# Design review: a minibinder against a DUF4230 domain-containing protein from Saprospiraceae

The target is a DUF4230 domain-containing protein from Saprospiraceae.

Target sequence: MSNEVILNQIKEVAKLVSVEGYFTEIYKYKNYYNLDWSIFTKRALVRVKAKVSMGIDLNKMKFDFDETSKTLTIGPMPQPELFSIDHDIDYYDISEGTFNSFSSDDFNKINNDVKQYIRNVALKSELPQRAKLQSQKTLETIRILAETAGWKVIEEGIAPEKG
Starting binder, 70 residues: ERKREIRERYLSILPEFIEENSGDETVRVRRDDDDDDGGGSSSYFKVKLSPNLVLFLLSIIARLVDDDDD

In silico complex, binder last:
């Protein structure tokens, strides 16, 4: 079997994880009912620990080996994307005067809100830029390896710019 | 002979790349410097070379070197 089959199998399965971000955040949940008494205000302070993985999807890249001309054509690098958020929630502080009023709907909303909160934190952090840099470094290493073996490297996807 | 020379150069290049892109390189960013007695929040980044990246690089290397026998 050729190495081409192995490469295609990796690309079909793999999202290339370039960086992982670890976040420990405090999330303040507040569900307010019109009056400003503790009975009508639900509050929770939760600690969220999250692992966020970002990288590039290899299925969106072209790696074409022309063995006759010894030319490797590399398609454009896609933007890094968030692959996964694995989070764990610890309820750090719940108002004891209102705890018995917390419903399953409240806890479900907290879970949904936390996931969105972590996504926003991750996307506004240094993680996207580090994922981009790591992906670029990986492509540069591939170029060096190819040139060392005598291959010509052509990178596609430099978007045309108007003059 | 040419394959041997290429493999020796790869033995120089790949360890440096793997060392730079593996392990638990932690970058600590204090997002919350208005720390109070609330325990503070912090965010850490860990750059980690995935196993899929290593397999991908090995498959690329195999394609780059393996075609000379024909």
């Amino acid at each position: 079997m050729s190495n081409e089959v192995i490469l295609n199998q990796i690309k079909e399965v793999a999202k290339l994880v370039s960086v992982e971000g670890y976040f420990t955040e405090i999330y303040k949940y507040k569900n307010y009912y019109n009056l400003d008494w503790s009975i009508f205000t639900k509050r929770a302070l939760v600690r969220v620990k999250a692992k966020v993985s970002m990288g590039i999807d290899l299925n969106k890249m072209k790696f074409d080996f022309d063995e006759t001309s010894k030319t490797l054509t590399i398609g454009p690098m896609p933007q890094p994307e968030l692959f996964s958020i694995d989070h764990d929630i610890d309820y750090y502080d719940i108002s004891e005067g209102t705890f018995n009023s917390f419903s399953s709907d409240d806890f479900n909303k907290i879970n949904n809100d936390v996931k969105q909160y972590i996504r926003n934190v991750a996307l506004k952090s240094e993680l996207p830029q580090r994922a981009k840099l790591q992906s670029q470094k990986t492509l540069e290493t591939i170029r060096i390896l190819a040139e060392t073996a005598g291959w010509k490297v052509i990178e596609e996807g430099i978007a045309p710019e108007k003059g | 002979e040419r394959k041997r020379e290429i493999r020796e150069r790869y033995l120089s290049i790949l360890p440096e790349f793997i060392e730079e892109n593996s392990g638990d390189e932690t970058v600590r960013v204090r997002r919350d410097d208005d720390d109070d007695d609330g325990g503070g929040s912090s965010s850490y980044f860990k750059v980690k070379l995935s196993p899929n990246l290593v397999l991908f690089l090995l498959s690329i290397i195999a394609r780059l070197v393996d075609d000379d026998d024909d």

All structures here are computed models, and every reported effect on binding comes from a computed interface score, not from an experiment.

## 1. Y44I/F45Y

The first candidate changes two neighbors on the binder's second strand. It is less likely to bind, by the model, than the starting design, which remains the baseline. In the baseline, binder Tyr44 pairs backbone to backbone with target Tyr22, while binder Phe45 lies against target Gly21, Phe23, Ser125, Glu126 and Leu127. The candidate's interface is not placed with confidence, so its contacts cannot explain the drop, nor can the two substitutions be told apart.

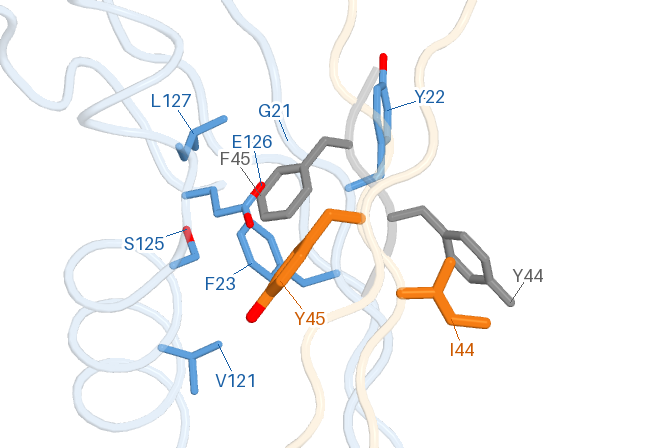
Binder Y44I and F45Y near target Tyr22, Phe23, Glu126 and Leu127, with the old side chains gray, the new ones orange and the target's residues blue. In every panel, a dashed line is a polar contact in that particular model; some don't hold up in repeat predictions, and the text doesn't count them.

## 2. S43M/I60H/R63M

This candidate alters strand 2 once and helix 2 twice, and the model again makes it less likely to bind; the baseline stays. Binder Ser43 touches target Phe23, and binder Ile60 and Arg63 both rest on target Phe65. The new side chains have no reliable placement. One plausible factor is I60H, which puts a polar ring where an oily side chain met an aromatic one, but the three substitutions are not separated.

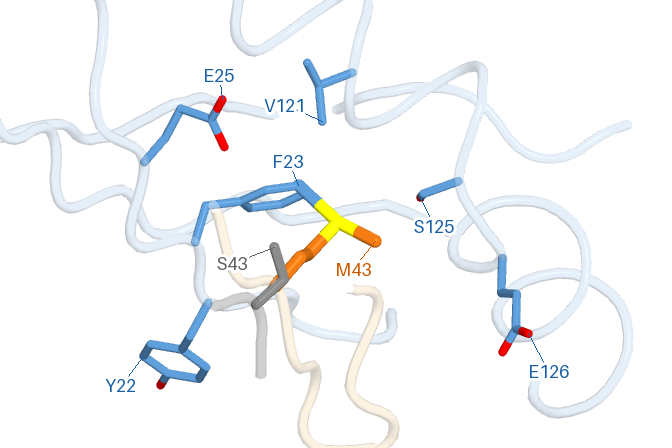
Binder S43M beside target Tyr22, Phe23 and Ser125.

## 3. Y10L/V47T

One substitution is on helix 1, the other on strand 2. The candidate is more likely to bind, by the model, and both carry forward into a new baseline. Binder Tyr10 had hydrogen-bonded to the backbone of target Leu145 and touched Leu145 and Thr148. Leu10 gives up that bond but covers Leu145, Thr148 and Ala149. Thr47 still meets target Gln134, as Val47 did. A compact, oily side chain probably suits the patch around position 10, though the gain belongs to the pair.

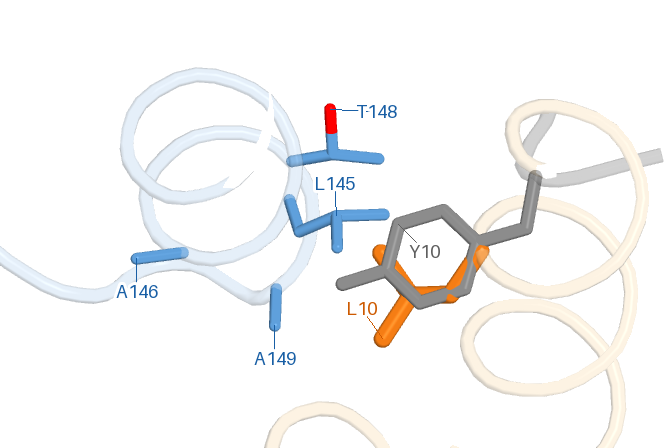
Binder Y10L against target Leu145, Thr148 and Ala149.

## 4. S41Y/L53I

Here a loop residue and a helix 2 residue change, and the prediction is about level with the baseline, which is kept. Binder Ser41 sits against target Glu25; Tyr41 makes only glancing contact with Thr24, Glu25, Ile26 and Tyr117. Ile53 stays on target Leu16, just as Leu53 did. The larger ring probably adds little because it finds no firm partner.

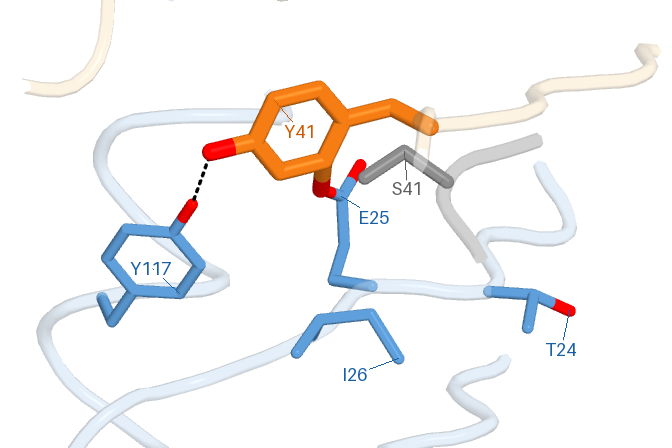
Binder S41Y near target Thr24, Glu25, Ile26 and Tyr117.

## 5. S43V

This single substitution on strand 2 leaves predicted binding essentially unchanged, so the baseline stands. Val43 meets target Phe23, as Ser43 does. Next to it, binder Phe45 loses its own contact with Phe23 and gains one with target Val19. Valine offers more oily surface to Phe23, but that alone seems not to be worth much.

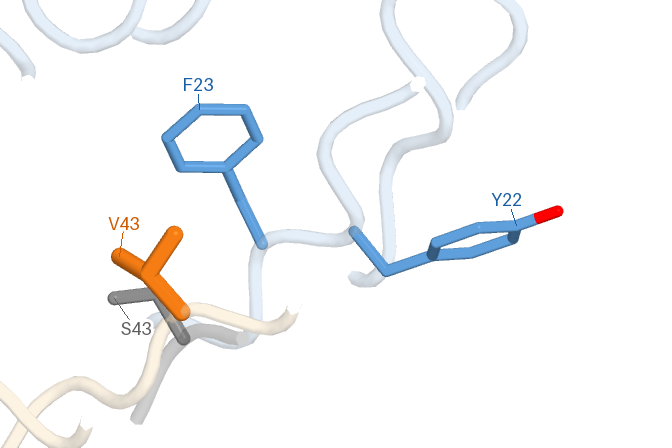
Binder S43V facing target Phe23, with Tyr22 nearby.

## 6. R9K/F45E/L53F

Spread over helix 1, strand 2 and helix 2, these three substitutions make a candidate that is less likely to bind, by the model. None is kept. In the baseline, binder Arg9 lies on target Thr148, Leu53 on Leu16, and Phe45 on Gly21, Phe23, Glu126, Leu127 and Arg130. The new contacts are not confidently placed. F45E is a reasonable suspect, since it swaps an oily ring for an acid close to target Glu126, but the trial does not isolate it.

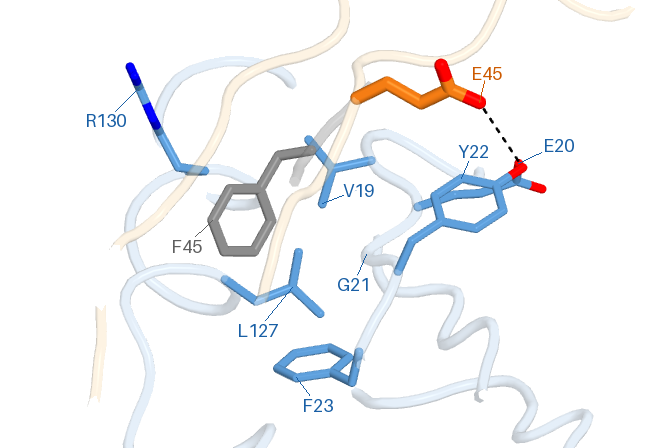
Binder F45E among target Gly21, Phe23, Leu127 and Arg130.

## 7. E25V/R30N/L49V

The substitutions fall on the binder's first strand and two loops. This candidate is more likely to bind, by the model, and all three enter the baseline. The contacts do not say why: Val25 gives up a salt bridge between binder Glu25 and target Arg130, and neither position 30 nor 49 has a steady target contact before or after. Elsewhere, binder Lys48 gains a salt bridge with target Glu20, while binder Asp37 loses one with target Lys28.

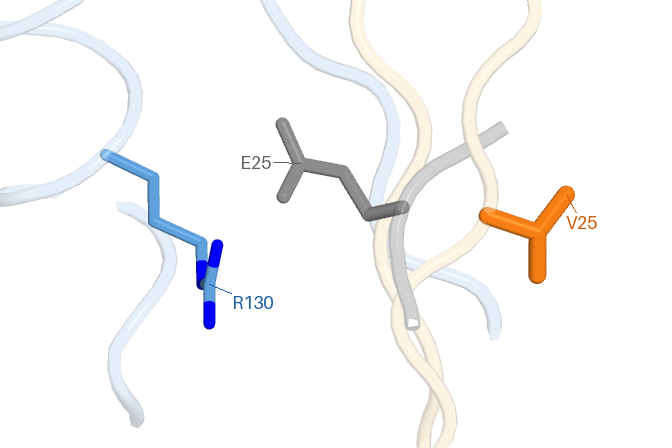
Binder E25V near target Arg130.

## 8. F45Y

Tested alone on strand 2, this substitution is predicted to be neutral, and the baseline keeps Phe45. Tyr45 stays against target Gly21, Glu126, Leu127 and Arg130 and adds a hydrogen bond to the backbone of Glu126, but it loses contact with Phe23. The gain and the loss may roughly cancel.

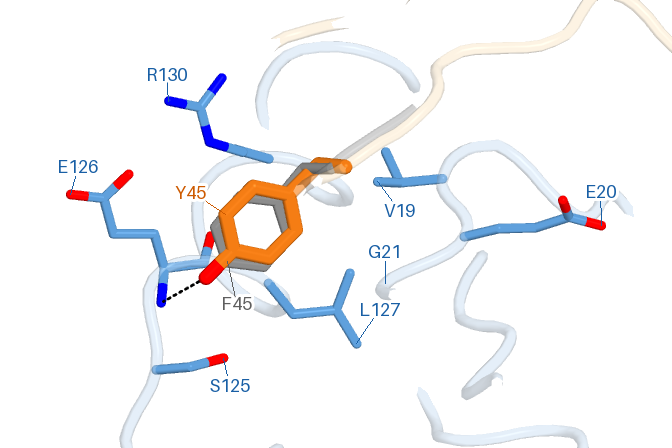
Binder F45Y among target Gly21, Glu126, Leu127 and Arg130.

## 9. S43V/Y44I/K46R/D67A

Three of these substitutions are on strand 2 and one is near the end of helix 2. Together they are more likely to bind, by the model, and all four become part of the baseline. Val43 keeps its contact with target Phe23. Ile44 keeps the backbone pairing with Tyr22 but not the side-chain contact. Arg46 keeps the pairing with Glu20 and adds a hydrogen bond to Tyr22, while Ala67 gains contact with target Glu67 and Trp151. Arg46 may help by holding its positive charge and adding that polar contact, though the credit cannot be divided among the four.

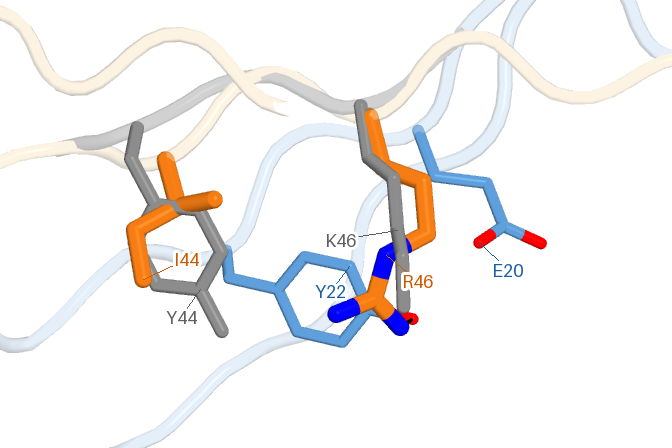
Binder Y44I and K46R beside target Glu20 and Tyr22.

## 10. V43Y/I44F/R63H

Returning to strand 2 and helix 2, this candidate is less likely to bind, by the model, and the baseline holds. Contacts actually increase: Tyr43 reaches target Ser125 as well as Phe23, Phe44 touches Tyr22 while keeping the backbone pairing, and His63 meets Leu7 as well as Phe65. The contacts therefore do not explain the drop; bulk on the strand may carry a cost they do not show.

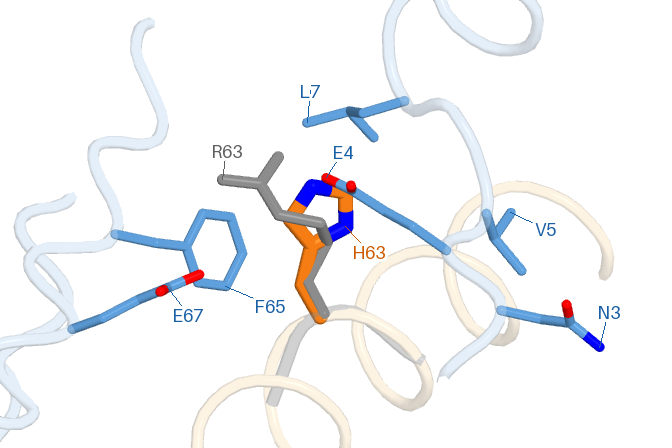
Binder R63H near target Leu7, Phe65 and Glu67.

## 11. F17Q/S59I

With one substitution on each helix, this candidate is much less likely to bind, by the model, and neither is kept. Binder Phe17 lies across target Thr138 and Thr141. Gln17 holds only Thr141, to which it also hydrogen-bonds. Ile59 gains a contact with target Ile10 where Ser59 had none. Losing a broad aromatic surface at position 17 is the likelier cause, although the two changes were made together.

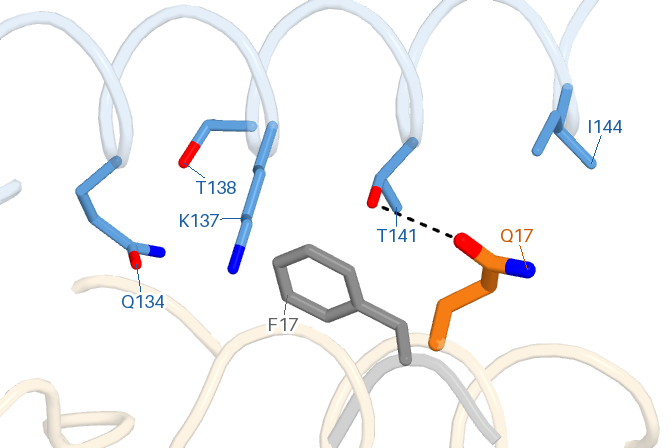
Binder F17Q beside target Thr138 and Thr141.

## 12. I44V/R46M

This strand 2 pair is less likely to bind, by the model, so the baseline is unchanged. Val44 preserves the backbone pairing with target Tyr22, and Met46 preserves the one with Glu20 as well as contact with Tyr22's side chain. What disappears is the hydrogen bond from Arg46 to Tyr22. Methionine has no charge to offer near acidic Glu20, which may matter, but I44V could contribute too.

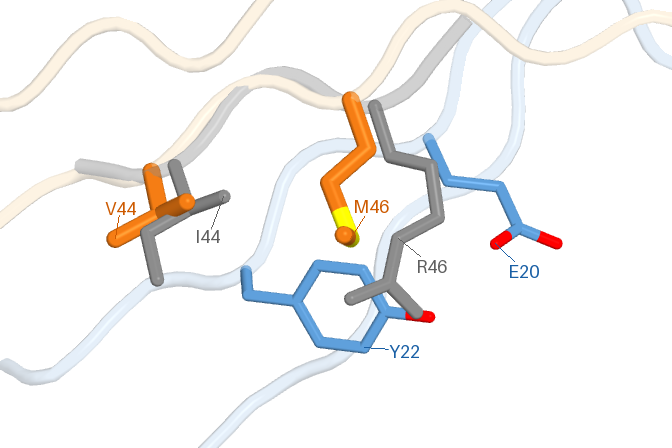
Binder I44V and R46M near target Glu20 and Tyr22.

## 13. D35N/S41F/F45W/F56H

Two loop positions, one on strand 2 and one on helix 2 change here, and the candidate is much less likely to bind, by the model. The baseline stays. Asn35 touches nothing steadily, like Asp35, and Phe41 settles on target Glu25. Trp45 loses Glu126 and Arg130 while gaining Ser125. His56 still reaches target Leu58 and Phe63 and adds Ala14, but it brings a polar ring to oily neighbors. That mismatch and the poorer fit of tryptophan are both possible causes.

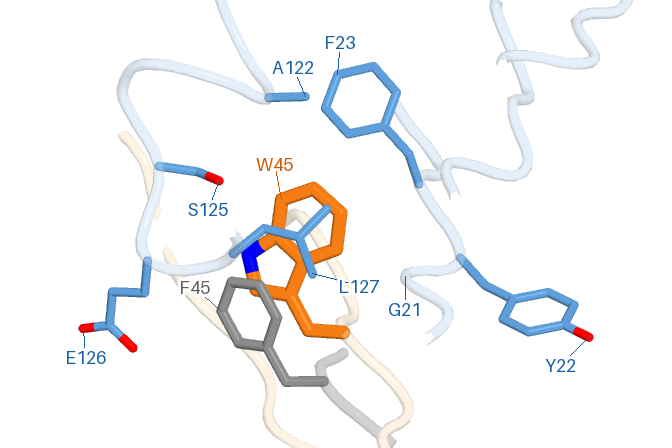
Binder F45W near target Gly21, Ser125, Glu126 and Leu127.

## 14. L10F/D37S/N52D

These substitutions touch helix 1, a loop and helix 2. The result is much less likely to bind, by the model, and nothing carries forward. Phe10 keeps target Leu145 but loses Thr148 and Ala149. Ser37, like Asp37, has no steady contact, and Asp52 sits on Ala14 where Asn52 had only brushed Val13. The bulkier ring probably fits this patch less well than leucine, with the other two changes as possible contributors.

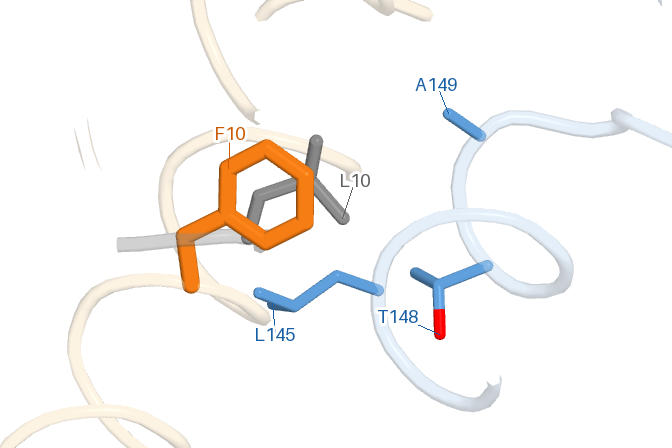
Binder L10F against target Leu145, Thr148 and Ala149.

## 15. F45A/L64I

Made on strand 2 and helix 2, this pair is less likely to bind, by the model; the baseline remains. Ala45 has only faint contact with target Glu20 and Leu127, where Phe45 covered Gly21, Glu126, Leu127 and Arg130. Ile64 retains Leu145, Ala146 and Trp151 but loses Phe65 and its backbone hydrogen bond to Trp151. Lost surface at position 45 is a likely factor, but position 64 also gives something up.

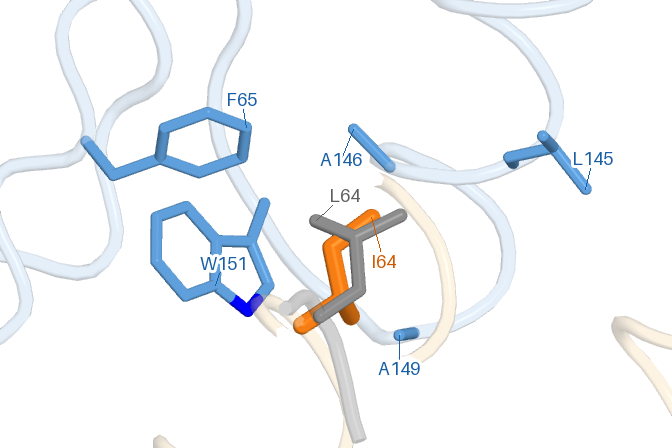
Binder L64I near target Phe65, Leu145, Ala146 and Trp151.

## 16. R9K

This lone helix 1 substitution is as likely to bind as the baseline, by the model, and is not adopted. Lys9 lies on target Thr148, exactly as Arg9 does. Both side chains are long and positively charged, which probably makes them interchangeable here.

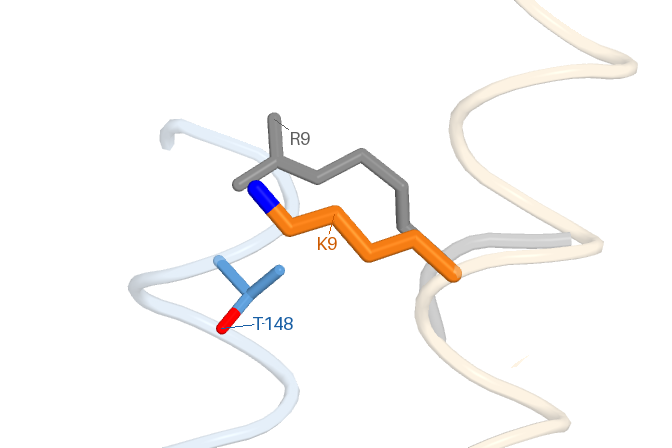
Binder R9K beside target Thr148.

## 17. F45Y

The strand 2 substitution from trial 8 returns, now on a baseline carrying Val43, Ile44, Arg46 and Ala67. This time it is more likely to bind, by the model, and Tyr45 joins the baseline. It hydrogen-bonds to the backbone of target Glu126 and keeps Glu126, Leu127 and Arg130, giving up Gly21. Tyrosine probably works by keeping the aromatic surface and adding a polar contact. Since trial 8 showed the same bond without a gain, the surroundings evidently matter, in a way the contacts do not make clear.

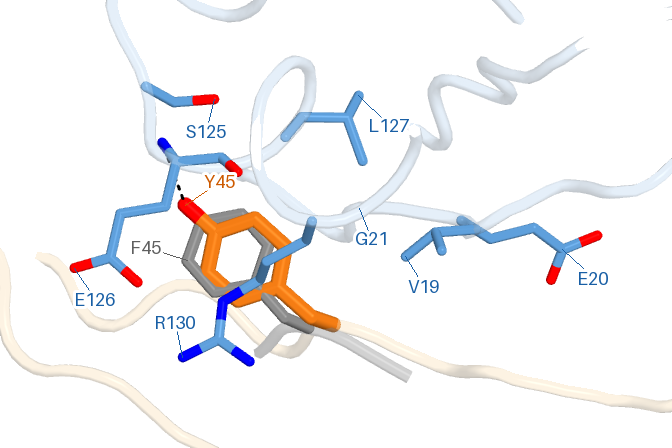
Binder F45Y among target Glu126, Leu127 and Arg130.

## 18. Y45H/T47Y/A67R

Two strand 2 positions and one on helix 2 change, and the candidate is much less likely to bind, by the model. The baseline is retained. His45 loses the hydrogen bond to Glu126 and the contact with Arg130. Tyr47 leaves target Gln134 for Val19 and Arg130, hydrogen-bonding to the latter. Arg67 loses Ala67's contacts with target Glu67 and Trp151. The smaller ring at 45 probably covers less of the target, but the three effects are not separated.

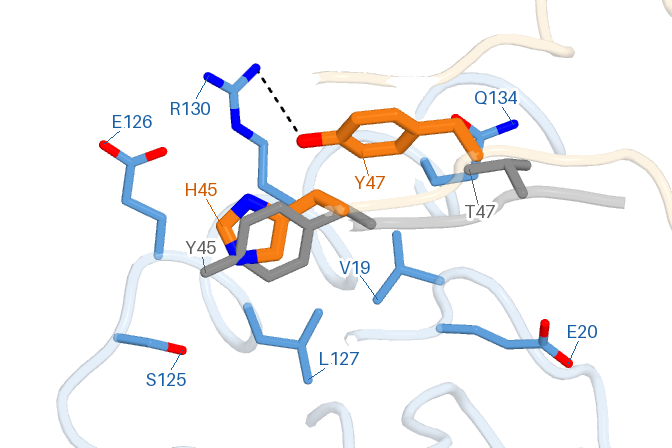
Binder Y45H and T47Y near target Glu126, Leu127, Arg130 and Gln134.

## The best design

The best design is the candidate from trial 17. It differs from the start by Y10L, E25V, R30N, S43V, Y44I, F45Y, K46R, V47T, L49V and D67A, and is much more likely to bind than the start, by the model.

Final binder sequence: ERKREIRERLLSILPEFIEENSGDVTVRVNRDDDDDDGGGSSVIYRTKVSPNLVLFLLSIIARLVDADDD

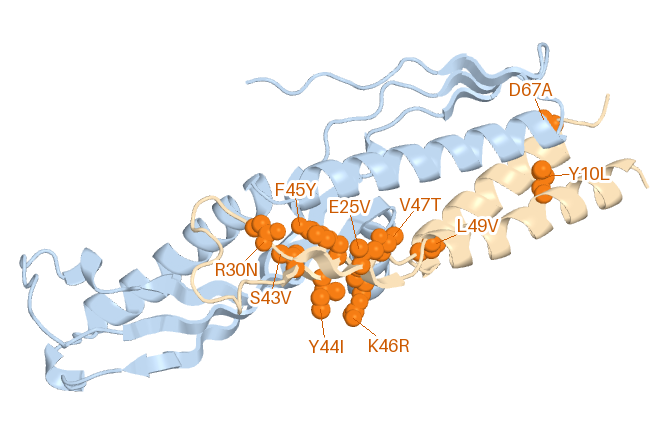
The whole final complex, with the target pale blue, the binder pale orange and the side chains that differ from the start shown as orange spheres.

## What this target wants from a binder

The predictions favor two oily helices beside a strand that pairs with the target's own. On helix 1, position 10 does best with leucine over target Leu145, Thr148 and Ala149; tyrosine and phenylalanine both fared worse, though always alongside other changes. Phe17 is best left aromatic over Thr138 and Thr141, and position 9 accepts either long, positive side chain.

On strand 2, position 45 needs an aromatic side chain, with tyrosine favored in the final setting. Glutamate, alanine, tryptophan and histidine all appeared in weaker candidates, none of them tested alone. Val43 and Ile44 are sound choices, and bulkier residues there came with losses. Arg46, beside target Glu20 and Tyr22, looks better than methionine. Thr47 is preferable to tyrosine, on similarly mixed evidence.

On helix 2, the predictions favor keeping Leu53, Phe56, Leu57, Ile60, Ile61 and Leu64 oily against the target's hydrophobic surface, and keeping Arg63 on Phe65. Histidine at 56 or 60 came only with losses, as did isoleucine at 64. A small Ala67 suits the spot by target Glu67 and Trp151 better than arginine seems to. The main things to avoid are polar swaps into oily contacts and extra bulk where the fit is already close. More contacts alone are no guarantee, as trial 10 shows.